A two-helix minibinder against an NAD(P)-binding domain

The target is an NAD(P)-binding domain-containing protein from Ferruginibacter sp. Its site combines an acidic patch and a helix bearing a tryptophan with a set of largely polar loops.

Target sequence: MLTKQTILVIGTGAAAKAMAAHLVNANFHVLVSDKDYDTALAMADDIKSTTKNCDVEAMHCHFDSAWEADIIILTVNLGDQKEVAKIIKDVITQKILISINDEKLTSACSHFAALQQLLPNTKIVHLLTDGEDNIPAVFESSSNGLMIFGNDDEAVETVSAMLEAANINFTKVADLSA

Starting binder, 70 residues: SNSSSGNETEEERRHRLRDERRIPIAEEQLEQLQEQLKKMPPGSEQAEKYISRIESLKKSIRLGKERLNN

Here is the predicted structure of the unmutated complex.
Amino acid sequence: MLTKQTILVIGTGAAAKAMAAHLVNANFHVLVSDKDYDTALAMADDIKSTTKNCDVEAMHCHFDSAWEADIIILTVNLGDQKEVAKIIKDVITQKILISINDEKLTSACSHFAALQQLLPNTKIVHLLTDGEDNIPAVFESSSNGLMIFGNDDEAVETVSAMLEAANINFTKVADLSA
Amino acid sequence: SNSSSGNETEEERRHRLRDERRIPIAEEQLEQLQEQLKKMPPGSEQAEKYISRIESLKKSIRLGKERLNN
């Protein structure tokens, strides 16, 4: 019998909805959290309306949901990602945090460094669209345009397996600091 | 005031069970970090990183246990 991982999606924009839908279709337990609970609930309900027996639940706050999760995915804009990181820092030690980043690779280093500084005890994995703003289309693409890298090789492999299970194509990228 | 578990909603029950699951997982991670720290030279940069992780994880466990007592 397979053990379900609990994956938290933070945010309720198009990227969050697309990620959550891919994950529920891959049989993960999905938590959704937003600044506004009613918005998170509406997104969870939309996903339930199109997926029978789907395992998605709206959460009341980021802190409590991050404690309950194995993997945390930040889908909000980059400034809000830093603010959420400060809120959840104390309950994500040794957990995997995924940052969805729509910057071009050549412009992304300051955000990578900022999250690492805010979260020194967290395994951070970056999903970079290299400037593409239509993130749901990147998740649906047959090309490997989504780039993945992180500060912990084992965490990158775990997230790679999650993306493969969710039918999201990607390319692994060498450490940018090299 | 705190309510008893007999007044617990189904939503509250699911959250409590997930909290109860997280604590043993975090405690096992803490034991593993402590065992690895014993193998490191005292005062090394690696040992200092593990001490930081250990203290941060202890805080997480304390916060999780406090949630279950409400």

Initially, the binder's first helix lies along target E57, W67, E68 and D70, and its second reaches target D64, D90, T93 and N121. All structures and binding outcomes here are computed, not measured. Each step mutates the baseline, the best design so far, and mutations carry forward only where stated.

The first step makes H15N and S60Y. Binder H15 hydrogen-bonds to target E57 and E68, and S60 to the backbone of target D90. The change is predicted to hurt binding greatly. The binder can no longer be placed reliably, perhaps because tyrosine is too large for a position so near the target backbone.

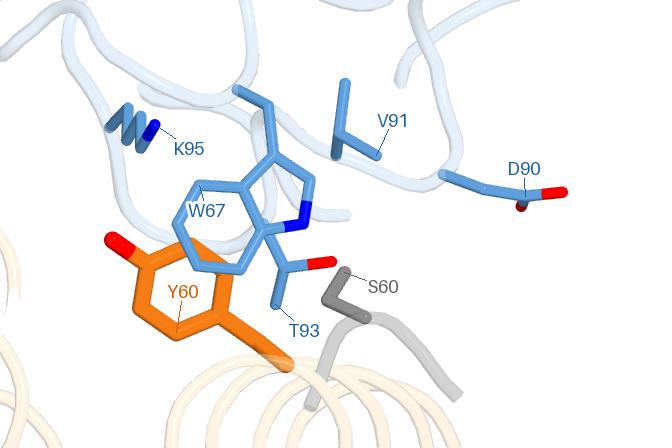
S60Y near target D90, V91 and T93, with the old side chain gray, the new one orange and target residues blue. Each close-up shows one of several predicted models, with close polar atoms joined by dashes; the text goes by what most predictions agree on, which may be fewer bonds.

Next come R18K and R53L. Binder R18 forms salt bridges with target E57 and E68, while R53 rests against target N121. Predicted binding goes down. L53 still meets N121, but K18 makes neither salt bridge, suggesting that lysine cannot span the two carboxylates as arginine's broad guanidinium does.

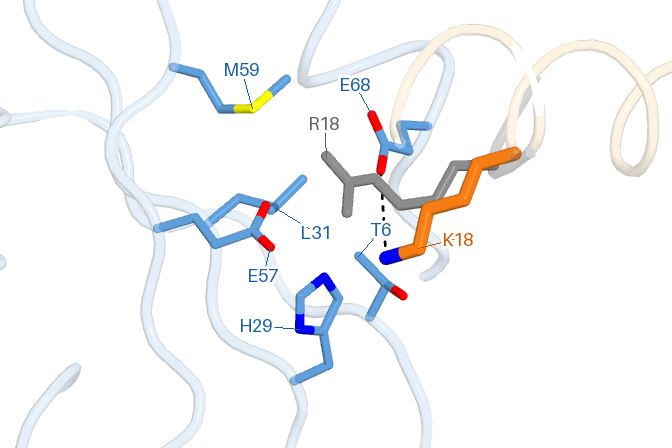
R18K with target H29, E57 and E68.

Q29S and L33M alter two first-helix residues that only graze target Q94. The variant is expected to bind more loosely. M33 settles against Q94, but hydrogen bonds from binder D19 and S60 disappear, which may outweigh that gain.

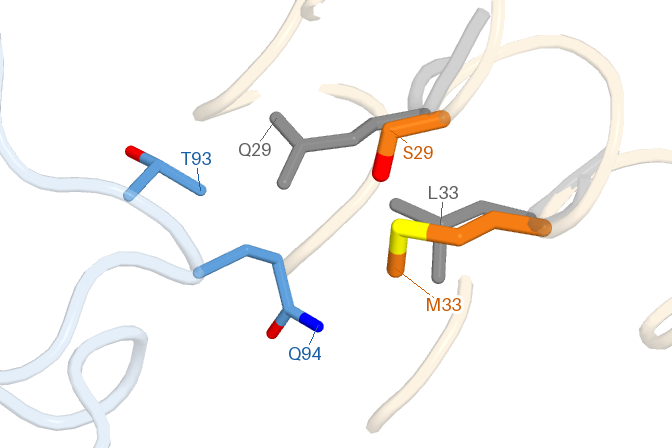
Q29S and L33M beside target T93 and Q94.

R22K and L57A follow. Binder R22 lies on target W67 and E68 and pairs with D70, while L57 covers target T93. The change weakens predicted binding. K22 keeps the salt bridge but leaves W67, and A57 scarcely reaches T93, so poorer packing is a likely cause.

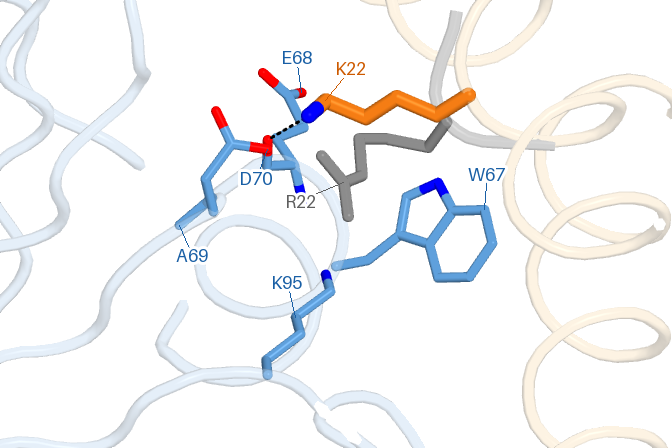
R22K with target W67, E68 and D70.

D19N and S60W replace the binder's hydrogen-bond partners for target W67 and the D90 backbone, respectively. Computed binding falls sharply. No dependable bound arrangement emerges. A bulky ring at position 60 is again suspect, although D19N may contribute.

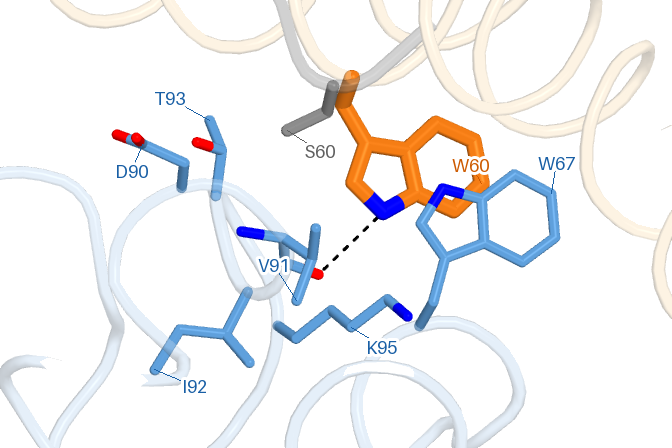
S60W among target W67, D90, V91 and T93.

L33H and L63Q change two lightly engaged leucines, the first near target Q94 and the second near F63, D90 and V91. With both in place, the binder is predicted to hold far more loosely. Its position becomes uncertain. Such faint contacts hardly explain this, though the leucines may support the binder's own fold.

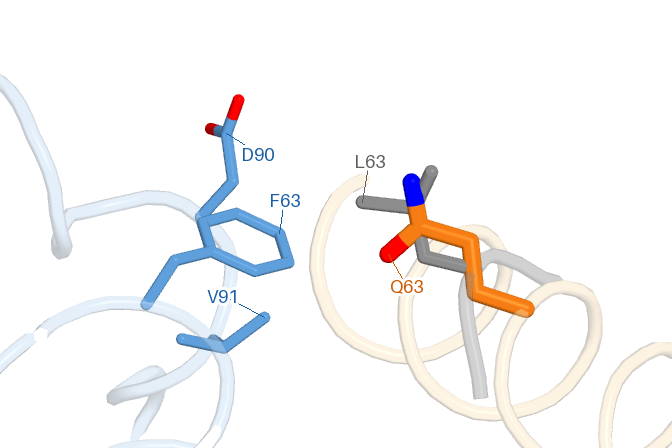
L63Q facing target F63, D90 and V91.

S52D and R67H lie on the second helix. Binder S52 hydrogen-bonds to target N121, and R67 touches target W67 and forms salt bridges with D64 and E68. The change is predicted to help binding, and both mutations enter the baseline. D52 keeps the N121 bond, while H67 trades the salt bridges for a hydrogen bond to D64. These contacts do not explain the gain, and neither mutation can be credited alone.

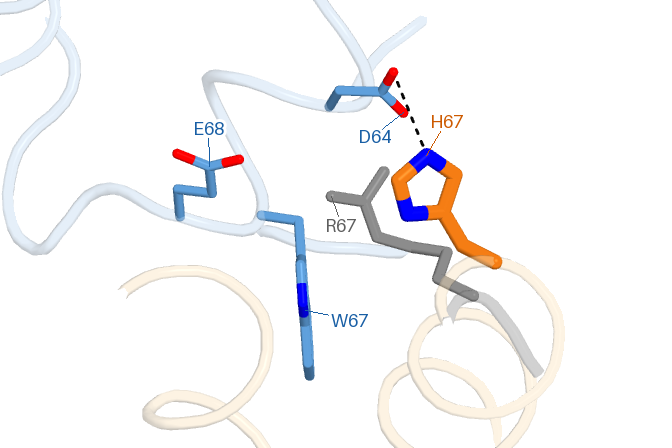
R67H with target D64, W67 and E68.

R18D and L57T replace the arginine bridging target E57 and E68 and the leucine on target T93. Modelled binding drops steeply. The complex has no trustworthy geometry, but repulsion between the new aspartate and the glutamates is a plausible factor.

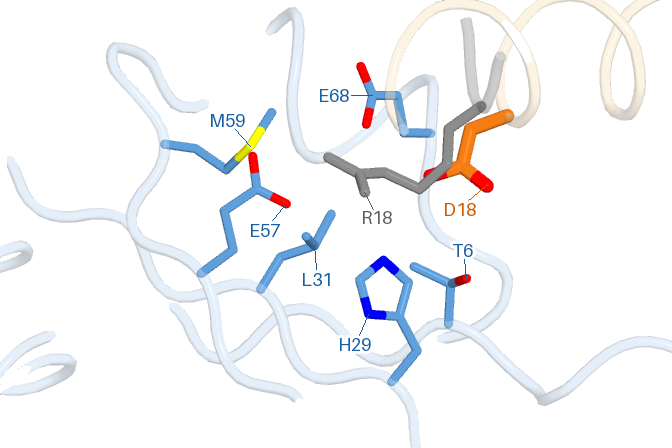
R18D near target H29, E57 and E68.

R18V and R22K together alter the arginines paired with target E57, E68 and D70. This variant is expected to bind much more loosely. V18 makes no lasting contact, and K22 keeps D70 but loses W67. Binder R21 also loses a salt bridge to D70, suggesting a wider loosening of the first helix.

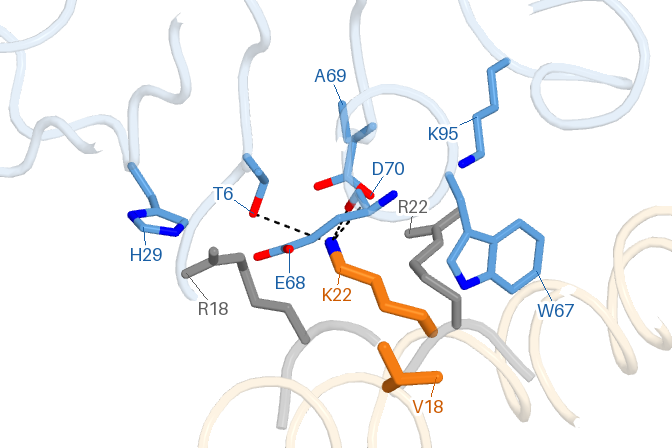
R18V and R22K with target H29, W67, E68 and D70.

The next step makes H15D and R53Q. In this baseline, binder H15 hydrogen-bonds to target E68, and R53 lies against target Q94 and N121. The change hurts predicted binding. Q53 gains a hydrogen bond to Q94, but D15 disengages, probably because a carboxylate is unwelcome beside E68.

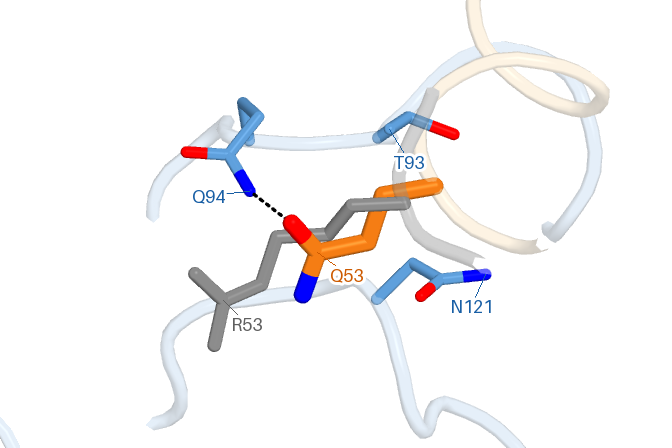
R53Q beside target T93, Q94 and N121.

R14I and L57F replace a salt-bridge partner of target E57 and the leucine against target T93. Computed binding goes far down. No binding mode is well defined, so lost charge pairing and crowding by phenylalanine both remain possible causes.

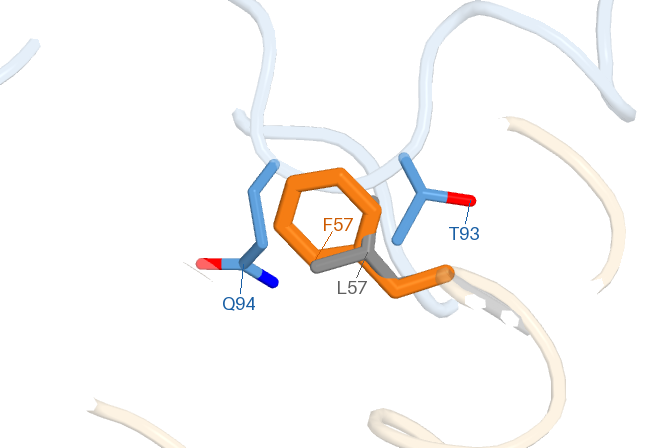
L57F beside target T93 and Q94.

R22H and L57P revisit the arginine on target W67, E68 and D70 and the leucine on T93. The resulting binder is predicted to hold far more weakly. It finds no reliable placement. Proline lacks the amide hydrogen that a helix needs and may disrupt the second helix, obscuring any effect of histidine.

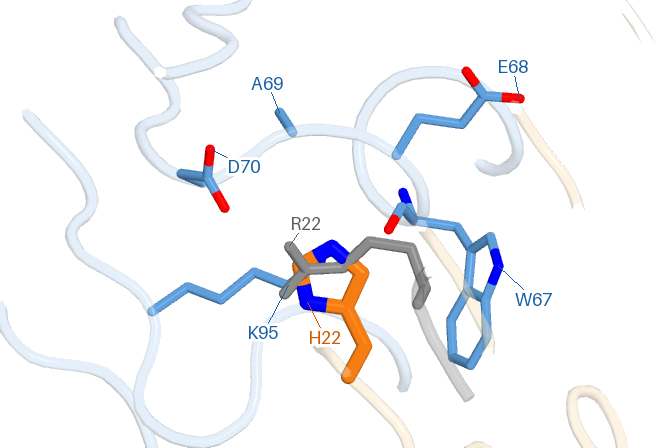
R22H with target W67, D70 and K95.

R22Q is made alone. Binder R22 pairs with target D70 but also sits near the positive charge of target K95. The change improves predicted binding and joins the baseline. Q22 stays against W67 and E68 and hydrogen-bonds to D70, K95 and the E68 backbone. A neutral amide both donates and accepts hydrogen bonds, so it probably suits these oppositely charged neighbours better than arginine or lysine does.

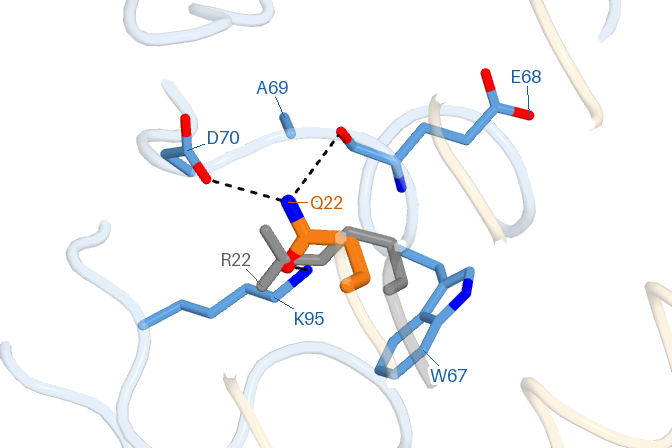
R22Q with target W67, E68, D70 and K95.

S56L and L57Y change two residues resting on target T93, to which binder S56 also hydrogen-bonds. Predicted binding falls heavily. The bound orientation is unresolved. Leucine cannot supply serine's hydrogen bond, and two larger side chains may crowd the loop.

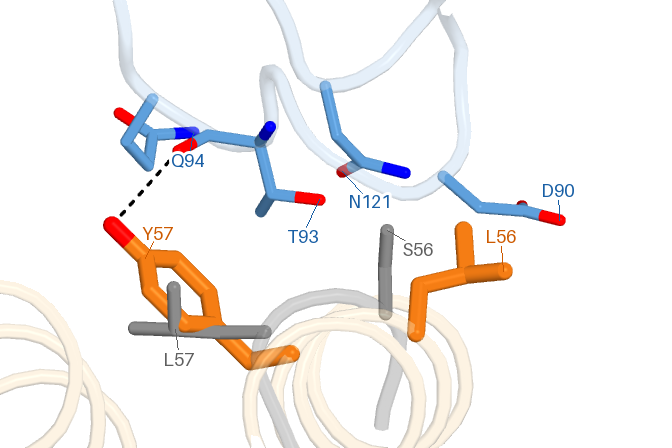
S56L and L57Y near target T93, Q94 and N121.

R18E reverses the charge of the residue that bridges target E57 and E68 and now also touches L31. The variant is expected to bind more loosely. E18 loses both salt bridges and hydrogen-bonds to target T6 instead. This single mutation supports the inference that the acidic patch needs a positive partner here.

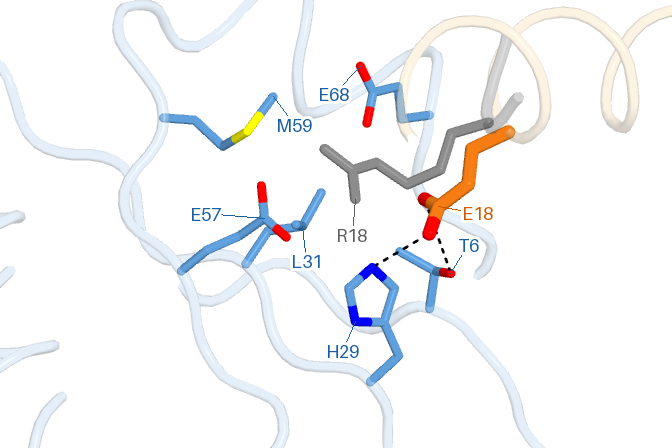
R18E among target T6, L31, E57 and E68.

D19K is paired with H67R, which restores the starting arginine. Binder D19 sits near the like charge of target E68, and H67 rests on target D64. Computed binding goes up, and both mutations carry forward. K19 forms a salt bridge with E68, lies along D64 and W67, and makes a backbone hydrogen bond with W67. R67 pairs with D64 and touches F63. Better charge matching is the likely reason, though the two contributions cannot be separated.

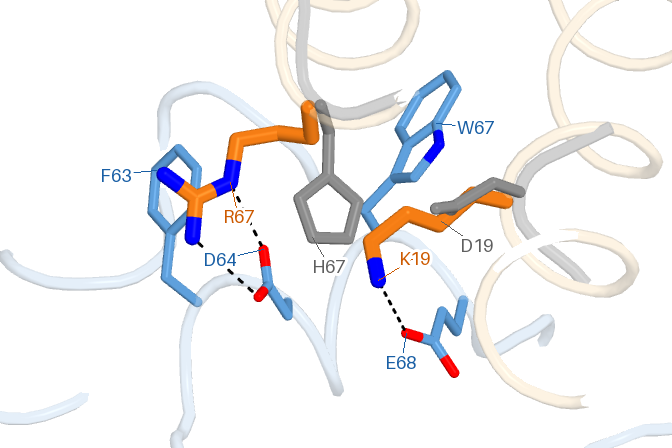
D19K and H67R with target F63, D64, W67 and E68.

I23Y and A26Y alter two residues that only brush target W67. With these mutations, the binder is predicted to hold much more loosely. Both tyrosines meet W67, and Y26 hydrogen-bonds to target K95 and the V91 backbone. Binder K19, however, loses its salt bridge, its backbone hydrogen bond and its D64 contact. The rings appear to displace interactions worth more than their own.

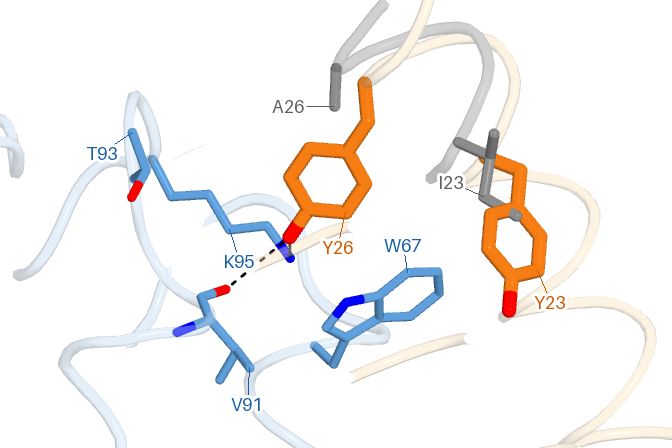
I23Y and A26Y near target W67, V91 and K95.

R53F and S60A come next. Binder R53 lies against target Q94 and N121, while S60 hydrogen-bonds to target T93 and the D90 backbone. The change is about neutral for predicted binding, and the baseline stands. F53 keeps the same neighbours, whereas A60 makes only glancing contacts. Small size may matter more than the hydroxyl at position 60, unless phenylalanine is offsetting a loss.

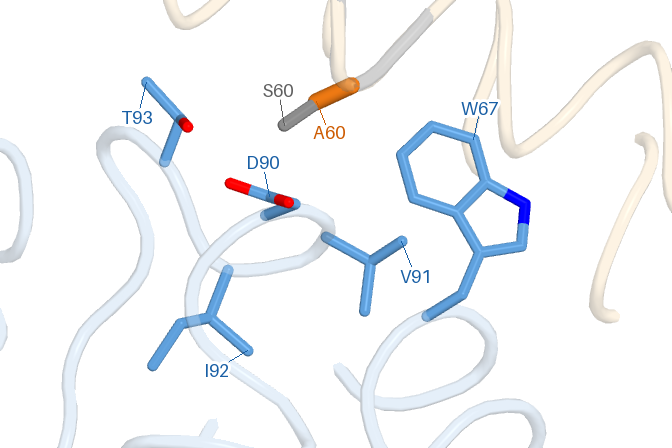
S60A among target W67, D90, V91 and T93.

The best design carries D19K, R22Q and S52D, with arginine back at position 67. It is predicted to bind far better than the start, through a confidently modelled interface.

Its sequence: SNSSSGNETEEERRHRLRKERQIPIAEEQLEQLQEQLKKMPPGSEQAEKYIDRIESLKKSIRLGKERLNN

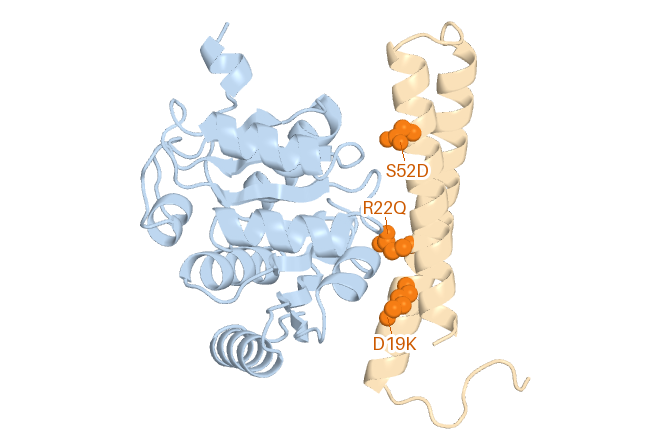
The whole final complex, with the target pale blue, the binder pale orange and side chains that differ from the start as orange spheres.

The predictions favor positive binder side chains facing the target's E57, D64 and E68. The evidence is clearest for arginine at 18, accompanied by R14, K19 and R67. At binder position 22, between target D70 and K95, they favor neutral glutamine. Along the target's loops, the best design keeps hydrogen-bonding D52 and S56, leucines at 57 and 63, and a small residue at 60, although these positions are tested only in paired mutations. The predictions argue against acidic residues at binder position 18 and, less directly, at 15. With the same caution about pairs, they disfavor large rings at 57 or 60, proline within the second helix, polar replacements for the leucines at 33 and 63, and tyrosines at 23 and 26.